# Shaping a minibinder against a Lactococcus nuclear transport factor 2 family protein

The target, a nuclear transport factor 2 family protein from Lactococcus (possibly one domain of it): MEDAKKIIILYKDLNDWMVSKQTARLGRLFTEEAYLKHMTGYIQPITEWLEQIDSGEIKYFESTEENVKVLEINNHSAKLLGKNQVKAQVWGSMWSGGLQQIYHFVKINDVWRITGSEASSY

The starting design, a 90-residue minibinder: NPPLTPEEDREQIEYQARSLEKALRRMFPGISDEMIERIKNILRKYIKKIPEEKRAIVPMMVRYVQQQYRGKPLEELARAIEELLKEEAQ

Predicted structure:
């Protein structure tokens, strides 16, 4: 399977598993020191994010893909832009809107893994 | 979405306050119970004064401020959170 198609499938699985709370599956998509940069600039470690999905401190109710595009890709790294309409409850506040994410990938032992992301609203 | 009842609104605020407490203990392990309660009271004081369309991102904004104040005196953190919430309440 072409690498660009692999990371697009990974992005789709990521969003599906966020909604279905498949945190073991989510964890395997990321490097151990991966980060998530929230739309306010707050940088959260991936392990904390996974714990908060498990505990319900972060809940994703819906995530509907609007657009996804591979921005850069080579044999070792990739960058993907995703745009989804999201309904979530994050740290006690309901949020609904367009979530734009830039995901950074590395290829390790022929497996693509996420090293971090930057979120914004659209 | 229909408006929250007064009871539902109070419950949501207390949930946010408990979530804020957890964030403070994670990021500042030595923080005192007194400082936690002070910061929770700042949230309670301002959250309903913030326009509804801005409230959704308040927890993320507060966590951003916490992150910027790691290693700084907790008195400065408390003042920064209050200034943020006051500004958003305008």

The target site spans one stretch from His38 to Ile43, another from Val90 to Trp95, and a helix and loop carrying Glu48, Gly56 and Glu57. The binder meets it with its first and third helices. Every structure and binding effect described here is a computational prediction, with nothing measured.

Each candidate makes substitutions in the current lead, the best design so far, and is compared with it. The starting design is the first lead.

## The third helix, from target Trp95 to Ile43

Q: Binder Pro59 rests against target Trp91 and Ser93. What does Pro59→Tyr do?

A: It is predicted to impair binding severely. Tyrosine keeps the Trp91 contact but leaves Ser93. Binder Tyr15 and Gln16 lose hydrogen bonds to the target backbone, while binder Gln12 gains bonds to target Gly92 and Ser93. The ring may be too bulky here.

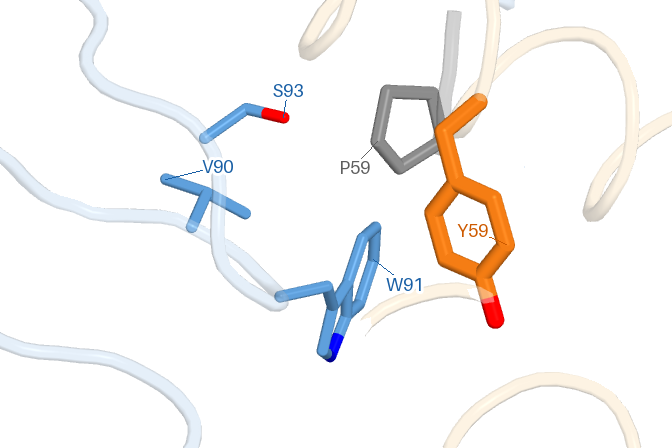
Pro59→Tyr beside target Val90, Trp91 and Ser93, with the old side chain gray, the new one orange and target residues blue. These views use one predicted model apiece and draw its polar contacts as dashes; the description keeps to bonds found in a majority of the models.

Q: Binder Arg63 lies against target Tyr42 and Trp91. How does Arg63→Phe fare?

A: It scores far below the current lead, and the binder can no longer be placed reliably. Arginine's flat, charged tip suits aromatic neighbors, and a rigid, neutral ring probably cannot reproduce that interaction.

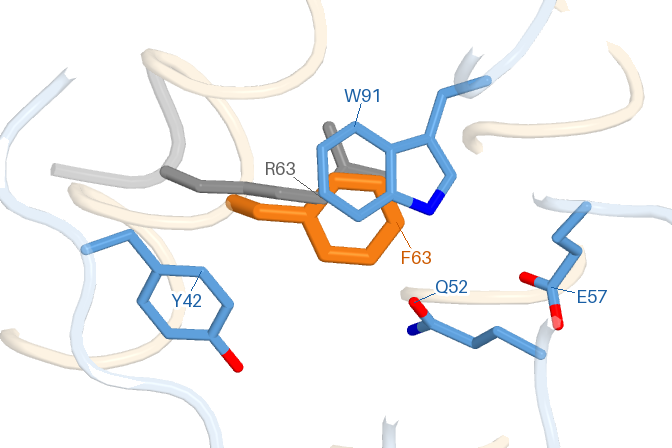
Arg63→Phe with target Tyr42, Gln52, Glu57 and Trp91.

Q: Binder Ala56 touches target Trp95. What happens with Ala56→Thr?

A: The substitution is expected to reduce affinity sharply. Threonine only grazes target Ser93, Met94 and Trp95. Its branch close to the backbone may fit poorly, and it favors helices less than alanine does.

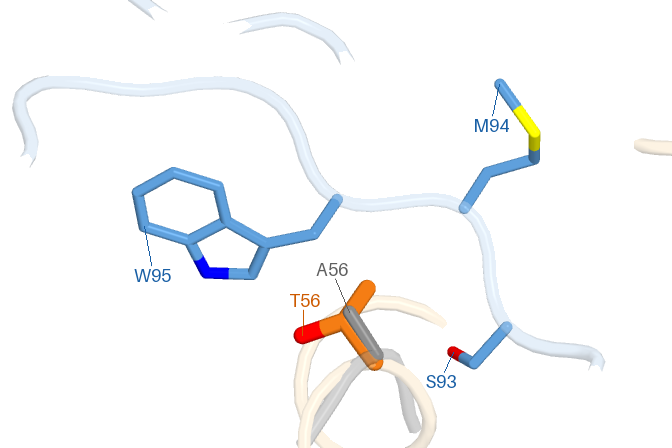
Ala56→Thr near target Ser93, Met94 and Trp95.

Q: Binder Gln67 lies along target Tyr42 and Ile43 and hydrogen-bonds to the Ile43 backbone. With Arg63 against target Tyr42 and Trp91, what comes of Arg63→Gln + Gln67→Ile?

A: The pair is computed to be highly unfavorable, leaving the complex uncertain. Glutamine lacks arginine's charge and reach, and isoleucine's side chain cannot hydrogen-bond. Either loss could be responsible.

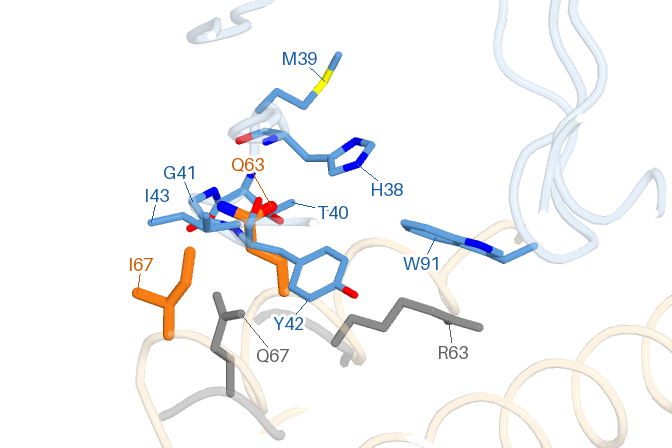
Arg63→Gln + Gln67→Ile laid onto the earlier design's pose, with target His38 through Ile43 and Trp91.

Q: What about Ala56→Met + Arg63→Lys, changing the binder's contacts with target Trp95 and with target Tyr42 and Trp91?

A: This candidate scores far below the current lead, with no dependable binding arrangement. Retaining a positive charge at 63 does not rescue the pair. Lysine lacks arginine's flat tip, though methionine's bulk could also be the problem.

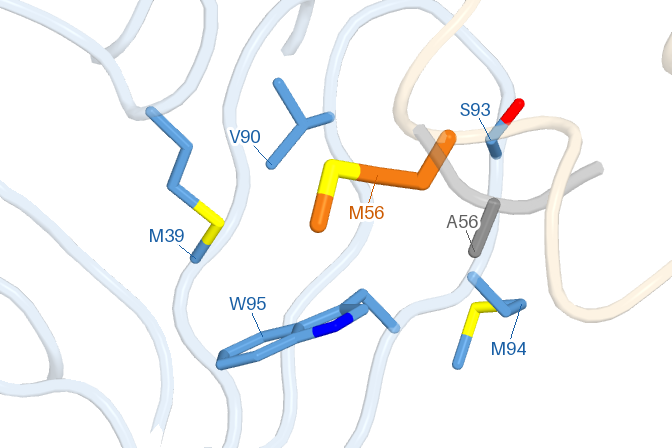
Ala56→Met near target Met39, Val90, Ser93, Met94 and Trp95.

Q: Gln67→Lys replaces the binder amide bonded to the backbone of target Ile43. What is the effect?

A: Binding is predicted to be greatly impaired, and the binder's position becomes unclear. An amide can both donate and accept hydrogen bonds, whereas lysine only donates, so it may be a poor match for this strand.

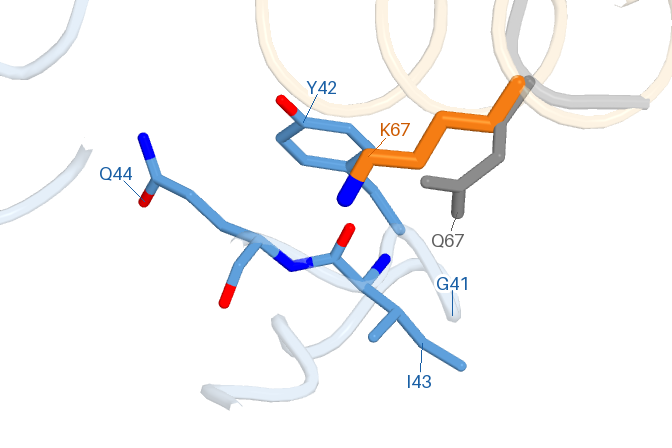
Gln67→Lys laid onto the earlier design's pose, beside target Gly41, Tyr42, Ile43 and Gln44.

Q: Binder Met61 brushes target Thr40, and Arg63 meets target Tyr42 and Trp91. How does Met61→Leu + Arg63→Val do?

A: It is expected to reduce affinity greatly, and no trustworthy complex emerges. Valine is probably too short to span the two rings, although the leucine's share of the effect is unknown.

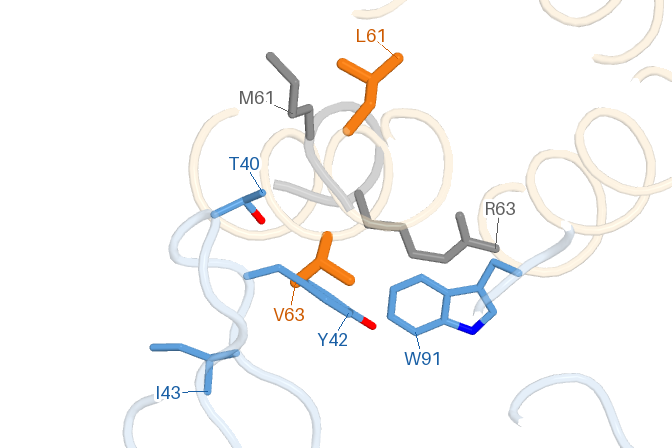
Met61→Leu + Arg63→Val laid onto the earlier design's pose, with target Thr40, Tyr42, Ile43 and Trp91.

## Both helices around target Trp91

Q: Binder Gln16 touches target Gly92 and hydrogen-bonds to its backbone and to Ser93. What follows from Gln16→Val?

A: The candidate scores about level with the current lead and is not kept. Valine gives up the hydrogen bonds but stays against Gly92, and binder Tyr15 picks up target Gln89. Those bonds appear dispensable, or the new packing offsets them.

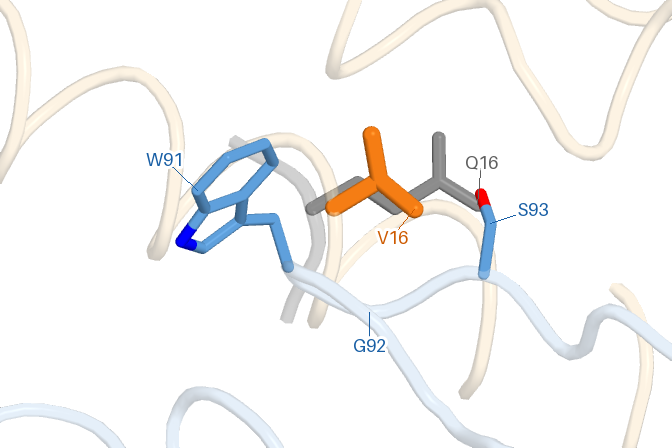
Gln16→Val beside target Trp91, Gly92 and Ser93.

Q: Binder Tyr15 touches target Gly92 and hydrogen-bonds to the backbone of target Gly56, while binder Arg55 skims target Ser93. What does Tyr15→Leu + Arg55→Asp do?

A: Together they are computed to be strongly unfavorable, and the docking is unresolved. Losing tyrosine's ring and hydroxyl could explain this, as could reversing the charge at 55.

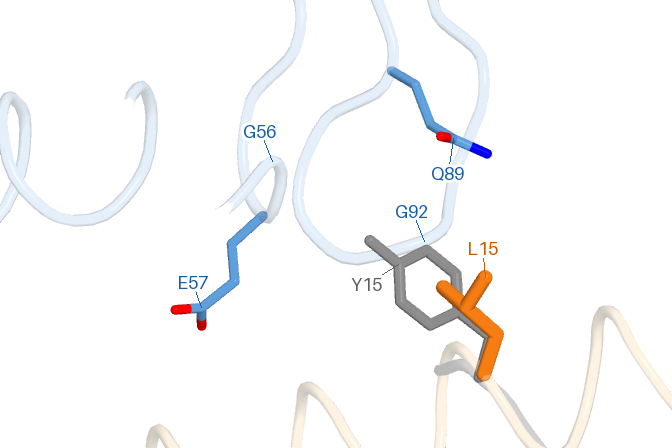
Tyr15→Leu laid onto the earlier design's pose, with target Gly56, Glu57, Gln89 and Gly92.

Q: Arg63→Ile + Gln67→Ile makes the binder more hydrophobic where it meets target Tyr42, Ile43 and Trp91. How does it compare?

A: It scores far below the current lead and cannot be positioned with confidence. Hydrophobic surface alone apparently does not replace the reach and polar groups of the original pair.

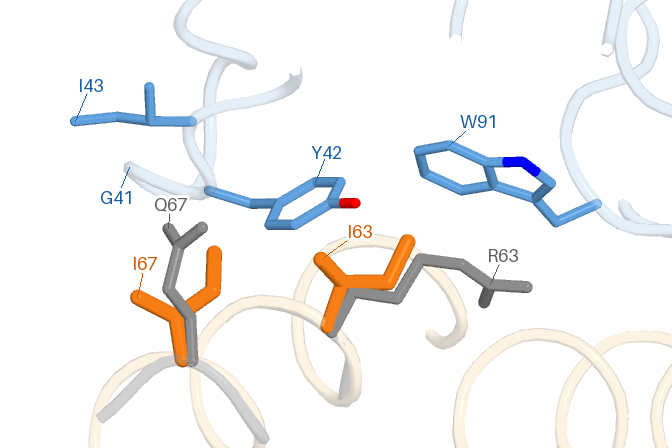
Arg63→Ile + Gln67→Ile laid onto the earlier design's pose, beside target Gly41, Tyr42, Ile43 and Trp91.

Q: What results from Arg55→Gln + Arg63→Asn, replacing the binder arginines near target Ser93 and against target Tyr42 and Trp91?

A: A large drop in affinity is expected, and the modelled placement is unreliable. Two positive charges go at once, but Arg63 is the likelier loss, since replacing it alone also unsettles the complex.

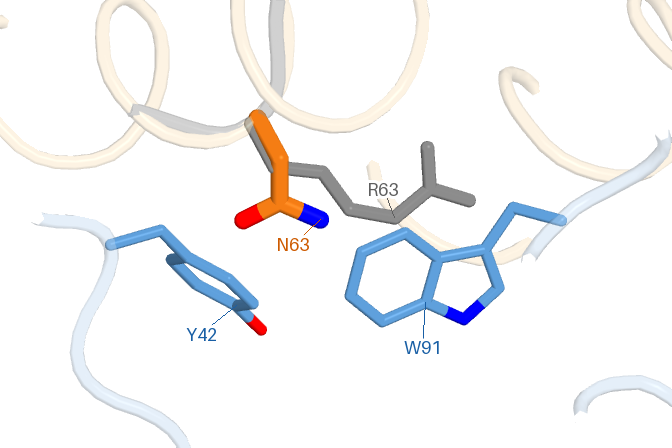
Arg63→Asn laid onto the earlier design's pose, with target Tyr42 and Trp91.

Q: Pro59→Leu returns to the binder proline against target Trp91 and Ser93. What happens?

A: It is predicted to improve binding and becomes the current lead. Leucine rests on Trp91, which binder Tyr15 now also touches. Binder Gln12 gains a hydrogen bond to the backbone of target Gly92, while Gln16 loses its own and Tyr15 loses its bond to target Gly56.

Tyr59 causes a similar rearrangement and also removes the proline, so neither feature alone explains the gain. Leucine's size and shape probably suit the tryptophan better.

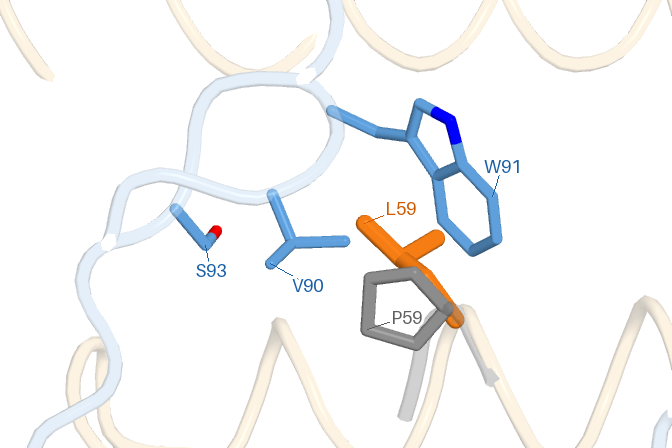
Pro59→Leu beside target Val90, Trp91 and Ser93.

## The target's Met94 edge, Trp91 loop and Tyr42 strand

Q: Binder Glu53 only just reaches target Met94. What does Glu53→Phe change?

A: Predicted affinity is essentially unchanged, and the current lead stays. The ring remains at the fringe of Met94, apparently too distant to bury useful surface.

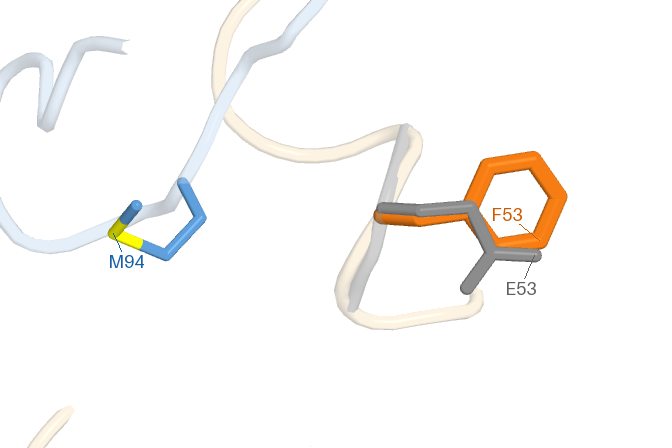
Glu53→Phe near target Met94.

Q: Binder Ala56 now sits against target Ser93, and Gln67 still bonds to the backbone of target Ile43. How does Ala56→Tyr + Gln67→Met fare?

A: The combination is computed to be very unfavorable. Tyr56 reaches target Met39, Val90 and Trp95 and forms a backbone hydrogen bond with Ser93. Met67 stays against target Tyr42 and Ile43 but loses the hydrogen bond, and binder Lys22 loses a salt bridge to target Glu57. Crowding at 56, the lost polar contacts, or both may outweigh the added packing.

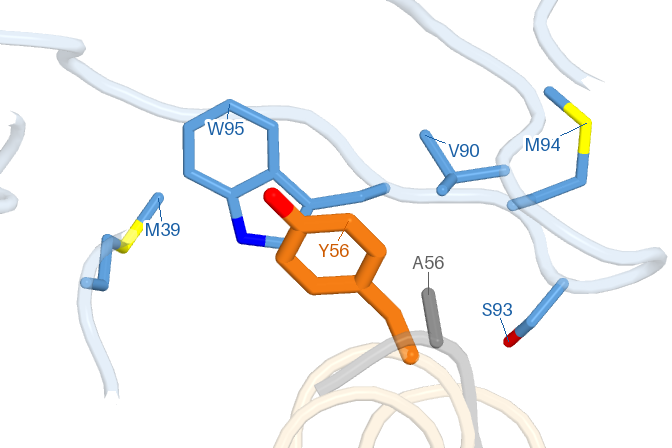
Ala56→Tyr among target Met39, Val90, Ser93, Met94 and Trp95.

Q: In the current lead, binder Gln16 hydrogen-bonds to target Ser93 and the Trp91 backbone, while Ser19 lightly touches target Glu57 and Trp91. What comes of Gln16→Asn + Ser19→Thr?

A: The pair is expected to enhance affinity and is carried forward as the current lead. Asn16 keeps both hydrogen bonds, and Thr19 settles against Glu57 and Trp91. Binder Met60 trades target His38 and Tyr42 for Val90, and binder Gln12 gains packing against target Ser93 while losing its bond to Gly92. Threonine's extra methyl and the shorter amide could both tighten the fit, but neither is tested alone.

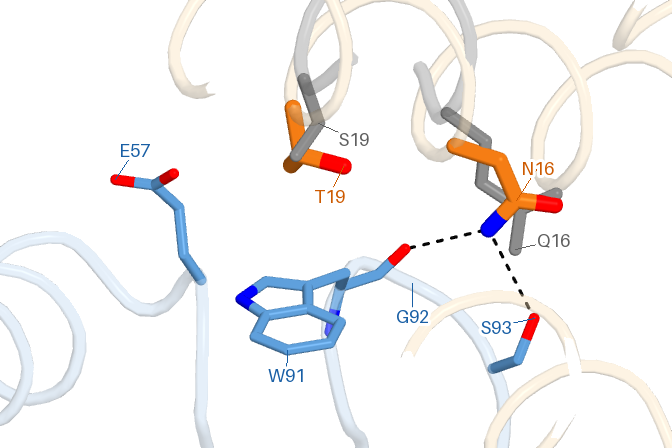
Gln16→Asn + Ser19→Thr with target Glu57, Trp91, Gly92 and Ser93.

Q: What does Ala56→Leu + Gln67→Val do to the binder, whose old residues meet target Ser93 and target Tyr42 and Ile43, respectively?

A: It scores far below the current lead. Leu56 contacts target Val90, Trp91 and Trp95, but binder Ile57 loses Trp95 and Tyr15 loses Trp91. Val67 retains only target Tyr42. The leucine may be displacing its neighbors just as the hydrogen bond to target Ile43 disappears.

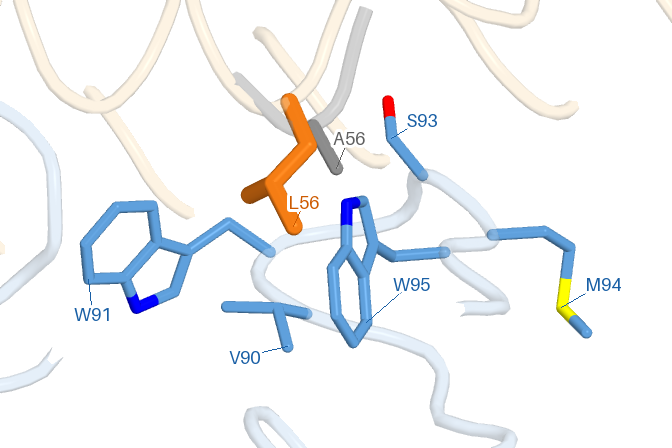
Ala56→Leu among target Val90, Trp91, Ser93, Met94 and Trp95.

Q: And Gln67→Val alone, at the same binder contact with target Tyr42 and Ile43?

A: This is predicted to impair binding, though less severely than the pair. Valine touches Tyr42 but loses both the packing and the hydrogen bond with Ile43, the likely cause. The milder result suggests that Leu56 carries a cost of its own.

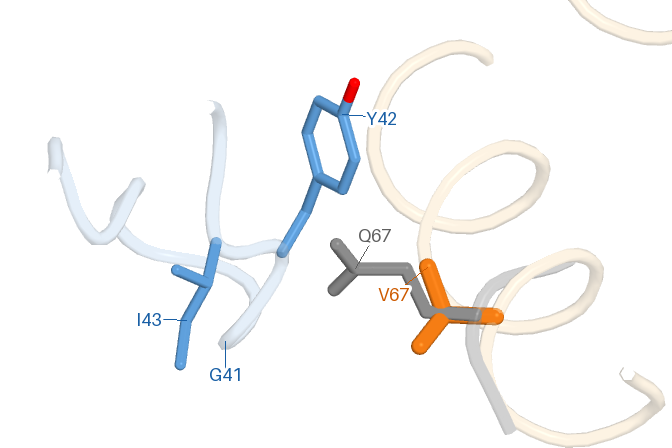
Gln67→Val beside target Gly41, Tyr42 and Ile43.

Q: Glu53→Ala trims the binder side chain at the edge of target Met94. What is the result?

A: The substitution is computed to be about neutral and is not adopted. Contact with Met94 stays marginal. With glutamate, phenylalanine and alanine scoring alike, this position seems to contribute little.

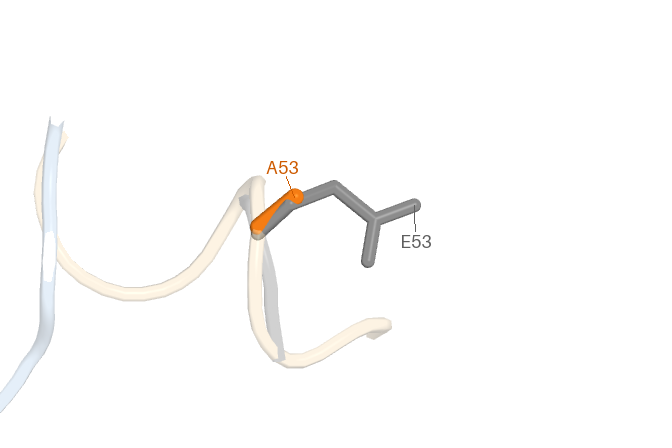
Ala replacing Glu at binder position 53, with no target residue close enough to be drawn.

## What this target wants from a binder

The best design carries Gln16→Asn + Ser19→Thr + Pro59→Leu. It scores far above the start, and its interface is predicted with confidence.

Its sequence: NPPLTPEEDREQIEYNARTLEKALRRMFPGISDEMIERIKNILRKYIKKIPEEKRAIVLMMVRYVQQQYRGKPLEELARAIEELLKEEAQ

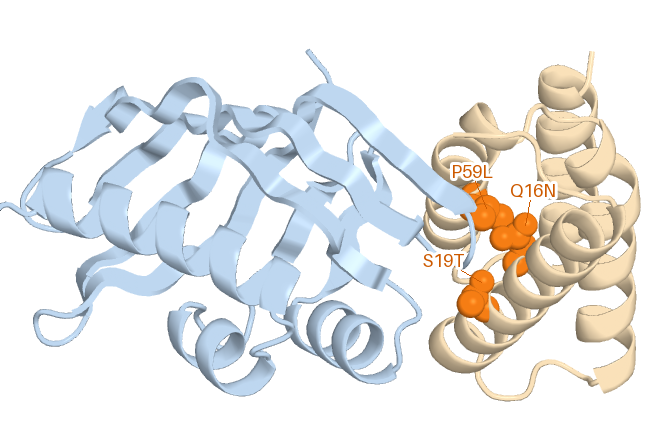
The final complex, with the target pale blue, the binder pale orange and side chains that differ from the start as orange spheres.

The predictions favor a binder that surrounds target Trp91. A medium-sized aliphatic residue, leucine, suits binder position 59, with Tyr15, Thr19 and Met60 also touching the tryptophan. Asparagine at 16 paired with threonine at 19 is preferred to the starting pair.

Along the target's Tyr42 strand, the models favor arginine at binder position 63, against Tyr42 and Trp91, and glutamine at 67, bonded to the Ile43 backbone. Every candidate replacing either scores lower, though many carry a second substitution. Binder Met60 and Tyr64 also line this strand, and Lys22 and Arg26 form salt bridges with target Glu57 and Glu48, but none of these four is varied.

The predictions argue for keeping alanine at binder position 56 and avoiding tyrosine at 59, while position 53 tolerates both small and large side chains. Above all, they discourage trading the long polar side chains at 63 and 67 for hydrophobic ones, or adding bulk simply because it touches more of the target.